Minibinder variants against a DUF86 domain-containing protein

Target, a DUF86 domain-containing protein: MVDEARVLRLLRAITDDLSVFRRESEANDERRADPIWLRGVKYTFVTVIEACVDVAQHICATEGWGPPSDNGDAVRLLGDHGALAPALAQSLRKAVGFRNILVDDYVDVDDGIVIARLRALDDLEDFVRGIARHVSDLGT

Starting binder: GKSEKEKVIEYIYEALYLMEALDRLGEFELSDKFELEVARVRKEAKEKGYSDAVVAKKLKKVLKRLKKAVAKAKAQ

Co-folded model of the target and the binder:
């Protein structure tokens, strides 16, 4: 059975990180020139995507889906089993790839790509809604 | 009009954003308390077979208290 309390805690962590992104998408040029700012944005992307993966892995484990071969596969399985719309699952799989690049090539990631991603958060927000819907459906 | 299931989902989503407001204000223990209250409503719903209408009503009560807690924390 899905541990709804654990899922709720993870969704809260994701929501906290999304709020950071919404605030920082409004950052002016002076704030964005501070190298600590971009490092903070990069780290927050790592944590938010890891939380999404943690939710996906938990649901796959408790539903008996897979097991996933890797973190991207966990998100794919959510799409295959209808917990996420297929297009959303594809977008989140790309987000996992983005997180892997940030972890592996932290200093080499193009700043413009990170900043552009800060303005394209719909998939992460839709993930929160999709998971809330999936867990609520299980309660019927 | 929205179905009762849609209300449940929207109330959970709204609760998450209000808990974020408490977290941003440093009220982590209070936010934890409300997270547990939401989790308890969902657990009880599953155990006792509550309809979505009952769940929505219970979550709405939690949201009213959560909104007051956020307003109070902002005033300080």
């Amino acid at each position: 059975m899905v541990d709804e309390a654990r899922v709720l805690r993870l969704l809260r962590a994701i929501t906290d990180d999304l709020s950071v992104f919404r605030r920082e998408s409004e950052a002016n040029d002076e704030r964005r020139a501070d190298p600590i700012w971009l490092r903070g944005v990069k780290y927050t992307f790592v944590t938010v995507i890891e939380a999404c993966v943690d939710v996906a892995q938990h649901i796959c484990a408790t539903e008996g889906w897979g097991p996933p071969s890797d973190n991207g596969d966990a998100v794919r399985l959510l799409g295959d089993h209808g917990a996420l719309a297929p297009a959303l699952a594809q977008s989140l799989r790309k987000a996992v790839g983005f997180r892997n690049i940030l972890v592996d090539d932290y200093v080499d990631v193009d700043d413009g790509i990170v900043i552009a991603r800060l303005r394209a958060l719909d998939d992460l927000e839709d993930f929160v809604r999709g998971i809330a819907r999936h867990v609520s459906d299980l309660g019927t | 009009g929205k179905s009762e299931k849609e209300k449940v989902i929207e109330y959970i989503y709204e609760a998450l954003y209000l808990m974020e407001a408490l977290d941003r204000l440093g009220e982590f223990e209070l936010s934890d308390k409300f997270e547990l209250e939401v989790a308890r409503v969902r657990k009880e719903a599953k155990e006792k077979g509550y309809s979505d209408a009952v769940v929505a009503k219970k979550l709405k009560k939690v949201l009213k208290r959560l909104k007051k807690a956020v307003a109070k924390a902002k005033a300080q």

All complex structures and effects on binding were computed predictions, not measurements.

1. With the mutations L16W/Y17R, the variant was predicted to bind far less well than the starting binder, which remained the working design. Leu16, on the binder's first helix, had rested against target Leu8, Leu11, Arg12 and Thr15. Binder Tyr17 had touched target Thr15 and Arg22, hydrogen bonding to the latter. The variant could not be placed reliably. Tryptophan may have been too bulky, or the new arginine repelled by target Arg22, but the two effects could not be separated.

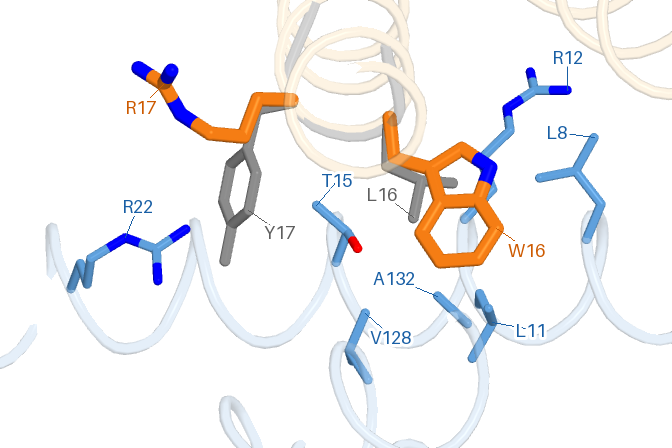
L16W/Y17R overlaid on the earlier pose, with old side chains in gray, new ones in orange and target residues, including Leu8, Leu11, Thr15 and Arg22, in blue. Dashes in these pictures mark polar contacts in a single prediction; the text goes by what most predictions agree on, which may be fewer bonds.

2. I9W/A39F, when placed in the working design, shifted predicted binding very unfavorably. Binder Ile9 had lain against target Arg133, and binder Ala39, on the second helix, against target Ala5. With aromatic rings at both positions, no dependable binding mode emerged. The added bulk may have held the helices off the target, though neither mutation was tested alone.

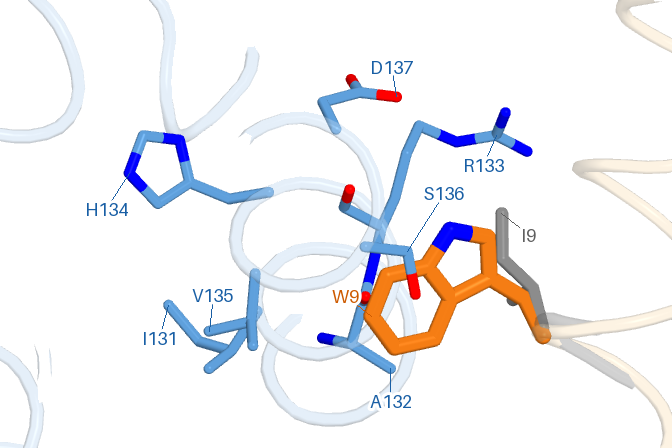
I9W superimposed on the earlier pose, near target Ala132, Arg133, Ser136 and Asp137.

3. What D23K did was sharply reduce predicted binding. Binder Asp23 had formed a salt bridge with target Arg12 while touching the like-charged target Asp16. A lysine could in principle have paired with that aspartate, but the variant had no well-defined position on the target. This suggested that complementing the arginine mattered more than relieving the repulsion between the two acids.

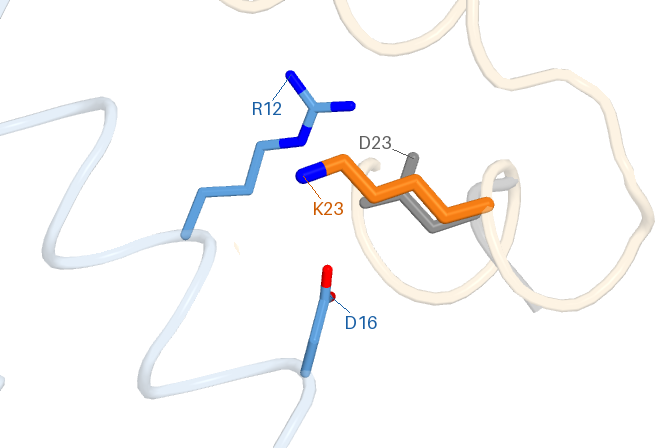
D23K laid onto the earlier pose, beside target Arg12 and Asp16.

4. When V8R was applied, the modelled association with the target weakened greatly. Binder Val8, early in the first helix, had only grazed target Ser136, so its contacts did not explain a loss this large. The variant's placement was too uncertain to show what the long, charged arginine did instead.

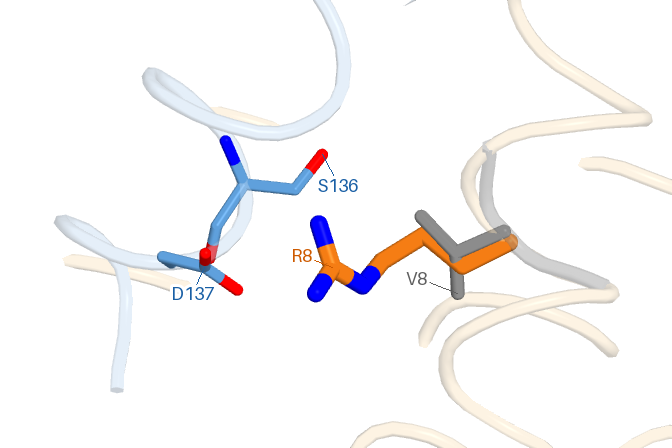
V8R overlaid on the earlier pose, with target Ser136 and Asp137.

5. With E20V, the variant outperformed the working design in predicted binding and replaced it. Binder Glu20 had touched target Thr15, Asp16 and Ser19, with a hydrogen bond to the serine and a salt bridge to target Arg23. Valine kept only the packing against Thr15 and Asp16. However, binder Arg24 gained a salt bridge to target Asp16, and binder Asp23 no longer pressed against that acid. Binder Tyr13 also gained a hydrogen bond to target Arg22, and binder Arg42 a contact with target Ser136. Removing a negative charge beside target Asp16 probably outweighed the lost polar bonds.

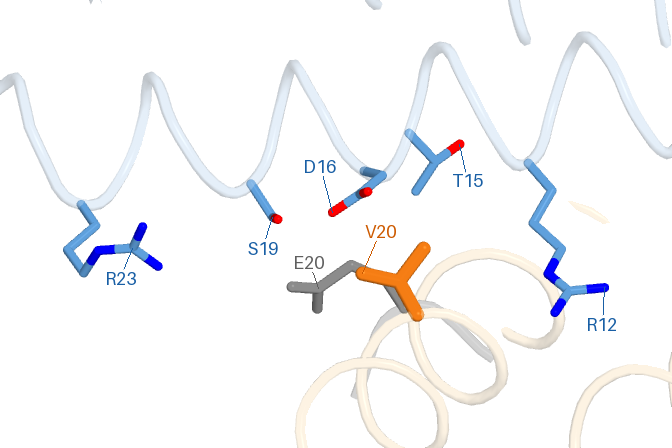
E20V among target Arg12, Thr15, Asp16, Ser19 and Arg23.

6. Introduced into the new working design, V20H moved computed binding steeply downward. Binder Val20 had offered a compact nonpolar surface to target Thr15 and Asp16, whereas histidine yielded no trustworthy complex. Since the longer but flexible glutamate had been accommodated here, the rigid ring may have been the difficulty.

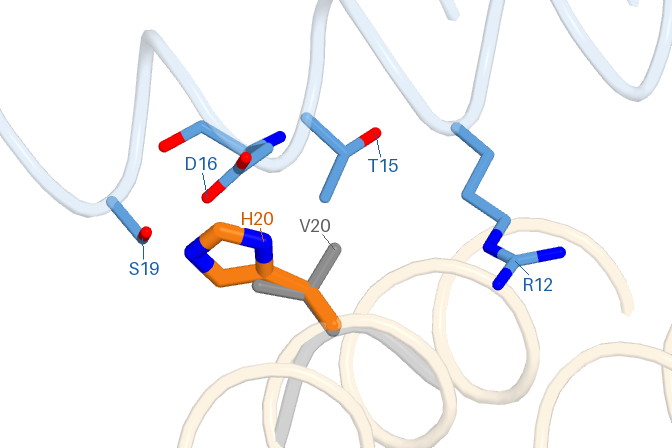
V20H set on the earlier pose, near target Arg12, Thr15, Asp16 and Ser19.

7. The effect of R24K was to reduce predicted binding. Binder Arg24 had formed a salt bridge with target Asp16. Lysine hydrogen bonded to target Ser19 instead and stayed close to the like-charged target Arg23, while binder Tyr13 lost its hydrogen bond to target Arg22. Positive charge alone seemed insufficient, perhaps because arginine's longer reach and broad guanidinium group suited the aspartate better.

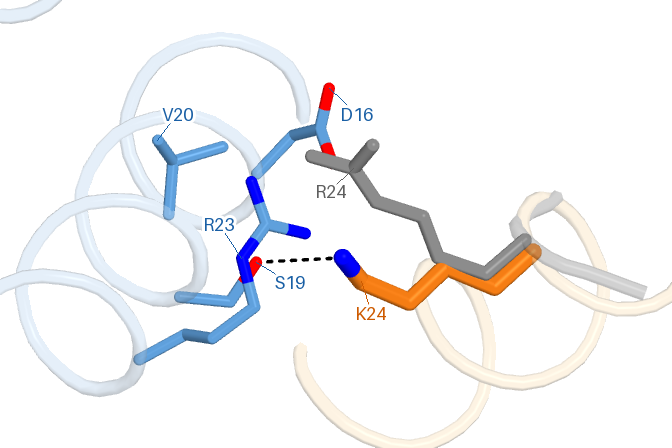
R24K with target Asp16, Ser19, Val20 and Arg23.

8. Once D23E was applied, predicted binding became much weaker. Binder Asp23 had been paired with target Arg12, and although glutamate preserved the charge, the variant found no reliable binding mode. One extra methylene may have carried the carboxylate out of position. Together with D23K, this pointed to a need for both negative charge and short length.

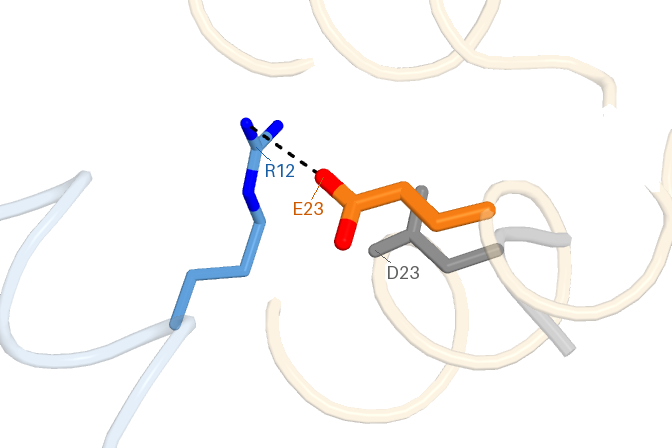
D23E next to target Arg12.

9. Against the D32Q variant, the working design was by far the better predicted binder. Asp32, on the binder's second helix, had made salt bridges to both target Arg9 and Arg12. With glutamine, the arrangement of the complex was uncertain. A longer, neutral amide was presumably a poor substitute for a carboxylate shared by two arginines.

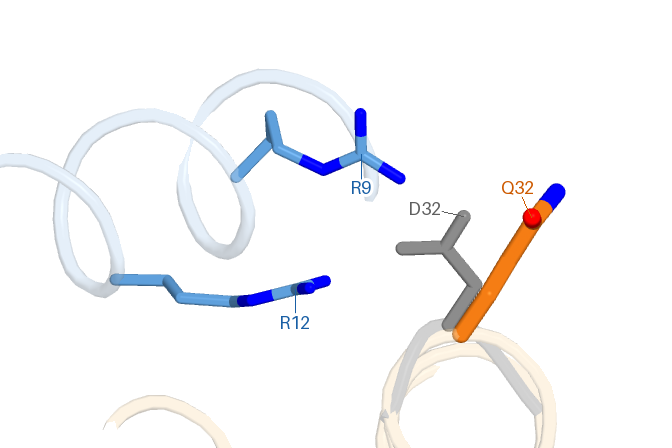
D32Q superimposed on the earlier pose, with target Arg9 and Arg12.

10. Placing K5R/D23E in the working design caused a large unfavorable shift in modelled binding. Binder Lys5 had bonded to the backbone of target Ser136 and paired with target Asp137, while binder Asp23 had paired with target Arg12. No contacts could be assigned with confidence afterward. D23E alone had already caused a large loss, so the variant said little about K5R.

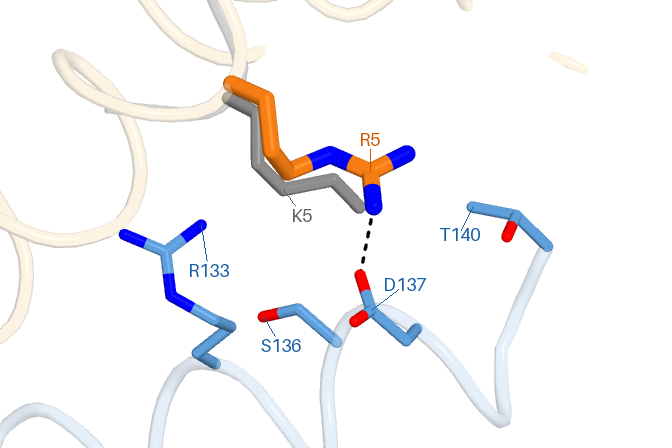
K5R near target Arg133, Ser136, Asp137 and Thr140.

11. What R24D/R42K did was lower computed binding. At binder position 24, aspartate gained a salt bridge to target Arg23 but turned the attraction to target Asp16 into a like-charge encounter. Binder Asp23 also came near that acid, and binder Tyr13 lost its bond to target Arg22. Binder Arg42 had paired with target Glu4 and hydrogen bonded to the backbone of target Val135 and Ser136, whereas lysine merely touched Glu4. Either mutation could have contributed.

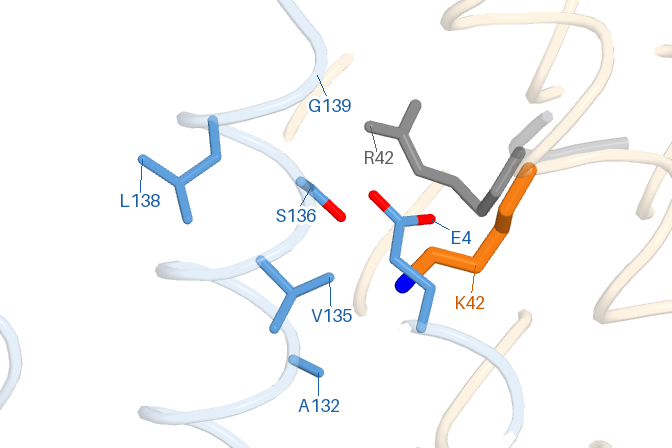
R42K with target Glu4, Ala132, Val135 and Ser136.

12. When L16F/D52E was applied, the predicted hold on the target weakened severely. Binder Leu16 had nestled against target Leu11, Arg12 and Thr15, while binder Asp52, on the third helix, had made no consistent target contact. The variant settled into no convincing orientation. Location made the phenylalanine the likelier cause, although an indirect effect of D52E was not excluded.

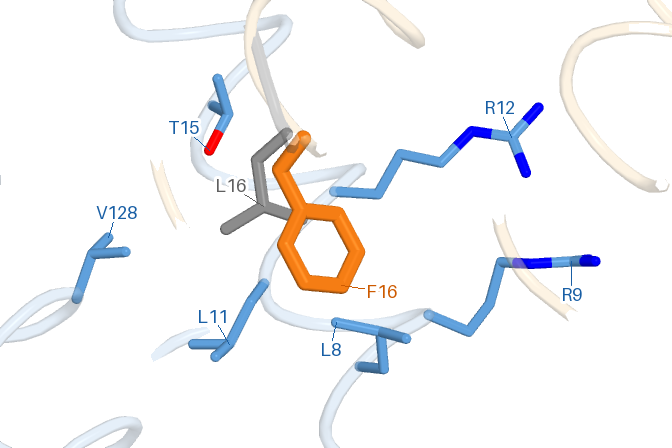
L16F overlaid on the earlier pose, among target Leu8, Leu11, Arg12, Thr15 and Val128.

13. With E10D/E35L, the working design was far outperformed in predicted binding, and both mutations were carried forward alongside E20V. Binder position 10 kept its salt bridge to target Arg129. Binder Glu35 had touched target Leu8 and Arg9 and formed salt bridges with Arg9 and Arg12. Leucine gave up those bridges but lay against target Ala5, Leu8, Arg9 and Arg12, and binder Ser31 gained a backbone hydrogen bond with target Arg12. Arginine has a hydrocarbon stem as well as a charged tip, so this patch plausibly suited a nonpolar partner. The contact changes pointed toward E35L, but no variant isolated it.

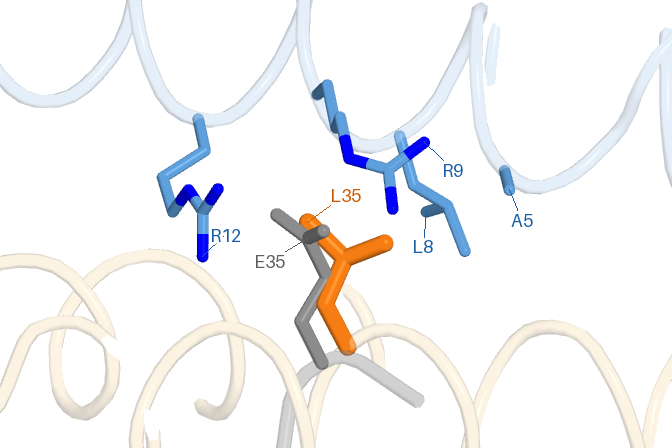
E35L with target Ala5, Leu8, Arg9 and Arg12.

14. A39W, when added to this working design, shifted predicted binding unfavorably. Tryptophan touched the same target residues as binder Ala39, namely Glu4 and Ala5. Meanwhile binder Leu35 lost contact with target Ala5, and binder Arg42 with target Glu4. The large ring appeared to displace its neighbors without reaching any new partner.

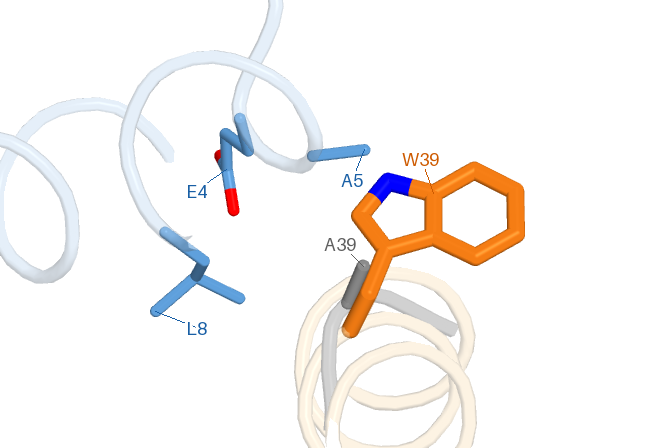
A39W beside target Glu4, Ala5 and Leu8.

15. The result of L16Y/M19W was a drastic reduction in modelled binding. Binder Leu16 and Met19 had both leaned on target Arg12, with the leucine also meeting target Leu11 and Thr15. The variant could not be positioned with any certainty. Two aromatic rings may have crowded an arginine that several other binder residues also engaged, though their separate shares were unknown.

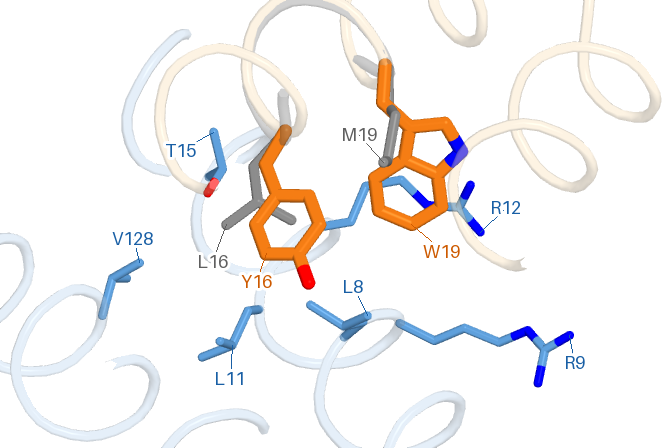
L16Y/M19W laid onto the earlier pose, near target Leu8, Leu11, Arg12 and Thr15.

16. When L16M was applied, computed binding weakened. Methionine reached target Leu11, Arg12 and Thr15 just as binder Leu16 had, and the only loss was the contact between binder Ile9 and target Arg129. The contacts therefore explained little. Branched leucine may have filled the site more snugly, with less flexibility to give up on binding.

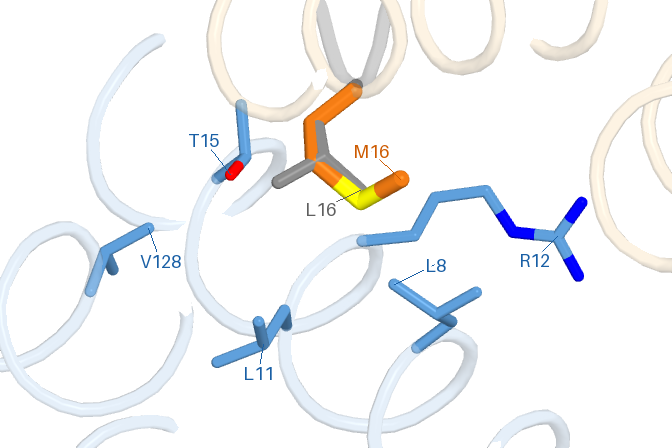
L16M among target Leu8, Leu11, Arg12, Thr15 and Val128.

17. With R42G, the variant roughly matched the working design in predicted binding and was not adopted. By this stage binder Arg42 only rested against target Glu4, without its earlier salt bridge. Glycine made no lasting contact, but binder Lys5 gained a hydrogen bond to the backbone of target Ser136, and binder Ile12 met target Ala132. Either the arginine was contributing little or these gains offset its removal.

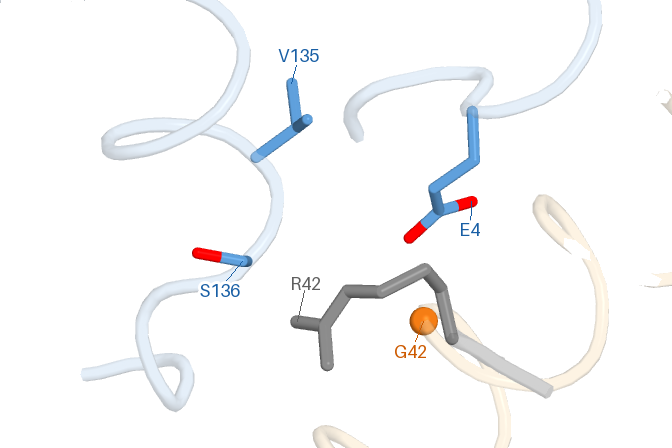
R42G near target Glu4, Val135 and Ser136.

18. I12T/L16E, once in the working design, shifted predicted binding strongly for the worse. Binder Ile12 had brushed target Leu8, Ala132 and Ser136, whereas threonine brushed only Leu8. Binder Glu16 kept the leucine's partners, adding target Leu8 and a hydrogen bond to the backbone of target Arg12. However, binder Tyr13 lost contact with target Arg129, and binder Tyr17 lost its packing against target Thr15 and its bond to target Arg22. Burying a carboxylate in largely nonpolar surroundings probably cost more than the new bond returned, though I12T may also have mattered.

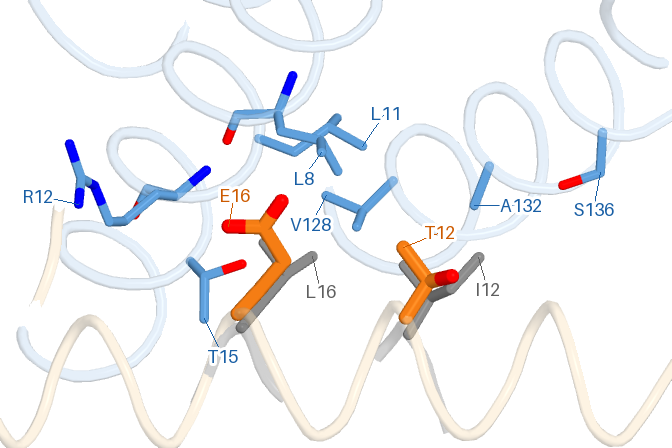
I12T/L16E with target Leu8, Leu11, Arg12, Thr15, Ala132 and Ser136.

19. What R42L did was boost predicted binding, and it was kept. Binder Arg42 had lain against target Glu4, while leucine lay against target Ser136. Binder Lys5 gained hydrogen bonds to that serine's backbone and side chain, and binder Ile12 settled against target Ala132. Glycine had produced some of the same gains without a net benefit, which suggested that leucine's own packing helped.

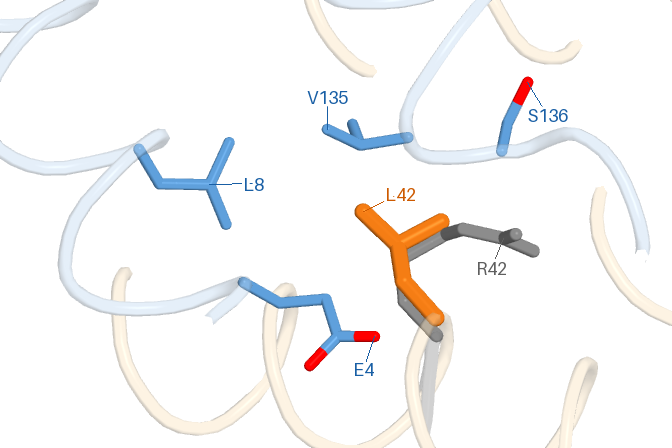
R42L among target Glu4, Leu8, Val135 and Ser136.

The best design overall carried E10D/E20V/E35L/R42L. Its modelled interface was confident, and it was predicted to bind far better than the starting binder.

Final binder: GKSEKEKVIDYIYEALYLMVALDRLGEFELSDKFLLEVARVLKEAKEKGYSDAVVAKKLKKVLKRLKKAVAKAKAQ

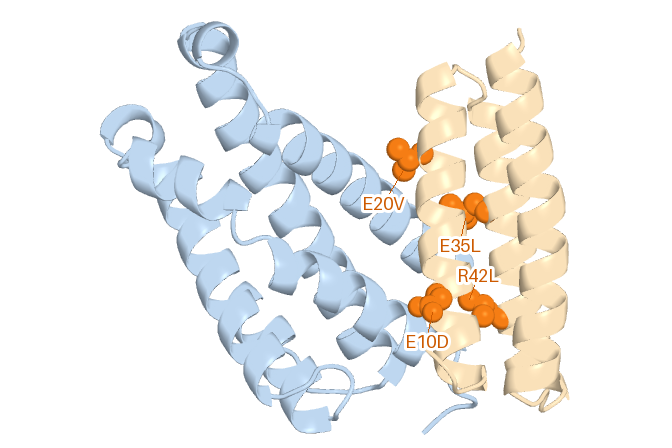
The whole final complex, with the target in pale blue, the binder in pale orange and side chains that differ from the start as orange spheres.

The predictions favored a binder whose first two helices presented a closely fitted, mostly nonpolar center. Binder Leu16 against target Leu11, Arg12 and Thr15 was preferred even to methionine. Compact Val20 suited the surface at target Thr15 and Asp16, and small Ala39 suited target Glu4 and Ala5. Binder Leu35, introduced together with Asp10, covered the patch around target Leu8 and Arg9, while binder Leu42 met target Ser136. Binder Tyr13 and Tyr17 extended the packing to target Val128, Arg129 and Arg22, although neither was varied alone.

Around that center, the predictions favored precisely placed charges. These were short acids at binder positions 23 and 32 for target Arg12, the latter also serving target Arg9, and arginine at binder position 24 for target Asp16. The best design also retained binder Lys5 opposite target Asp137 and an acid at binder position 10 opposite target Arg129. On the binder, the predictions argued against rings at positions 20 and 39, arginine at position 8, and even conservative replacements of Asp23, Arg24 or Asp32. Aromatic or acidic residues at position 16 also looked best avoided, though they were tested only in double mutants.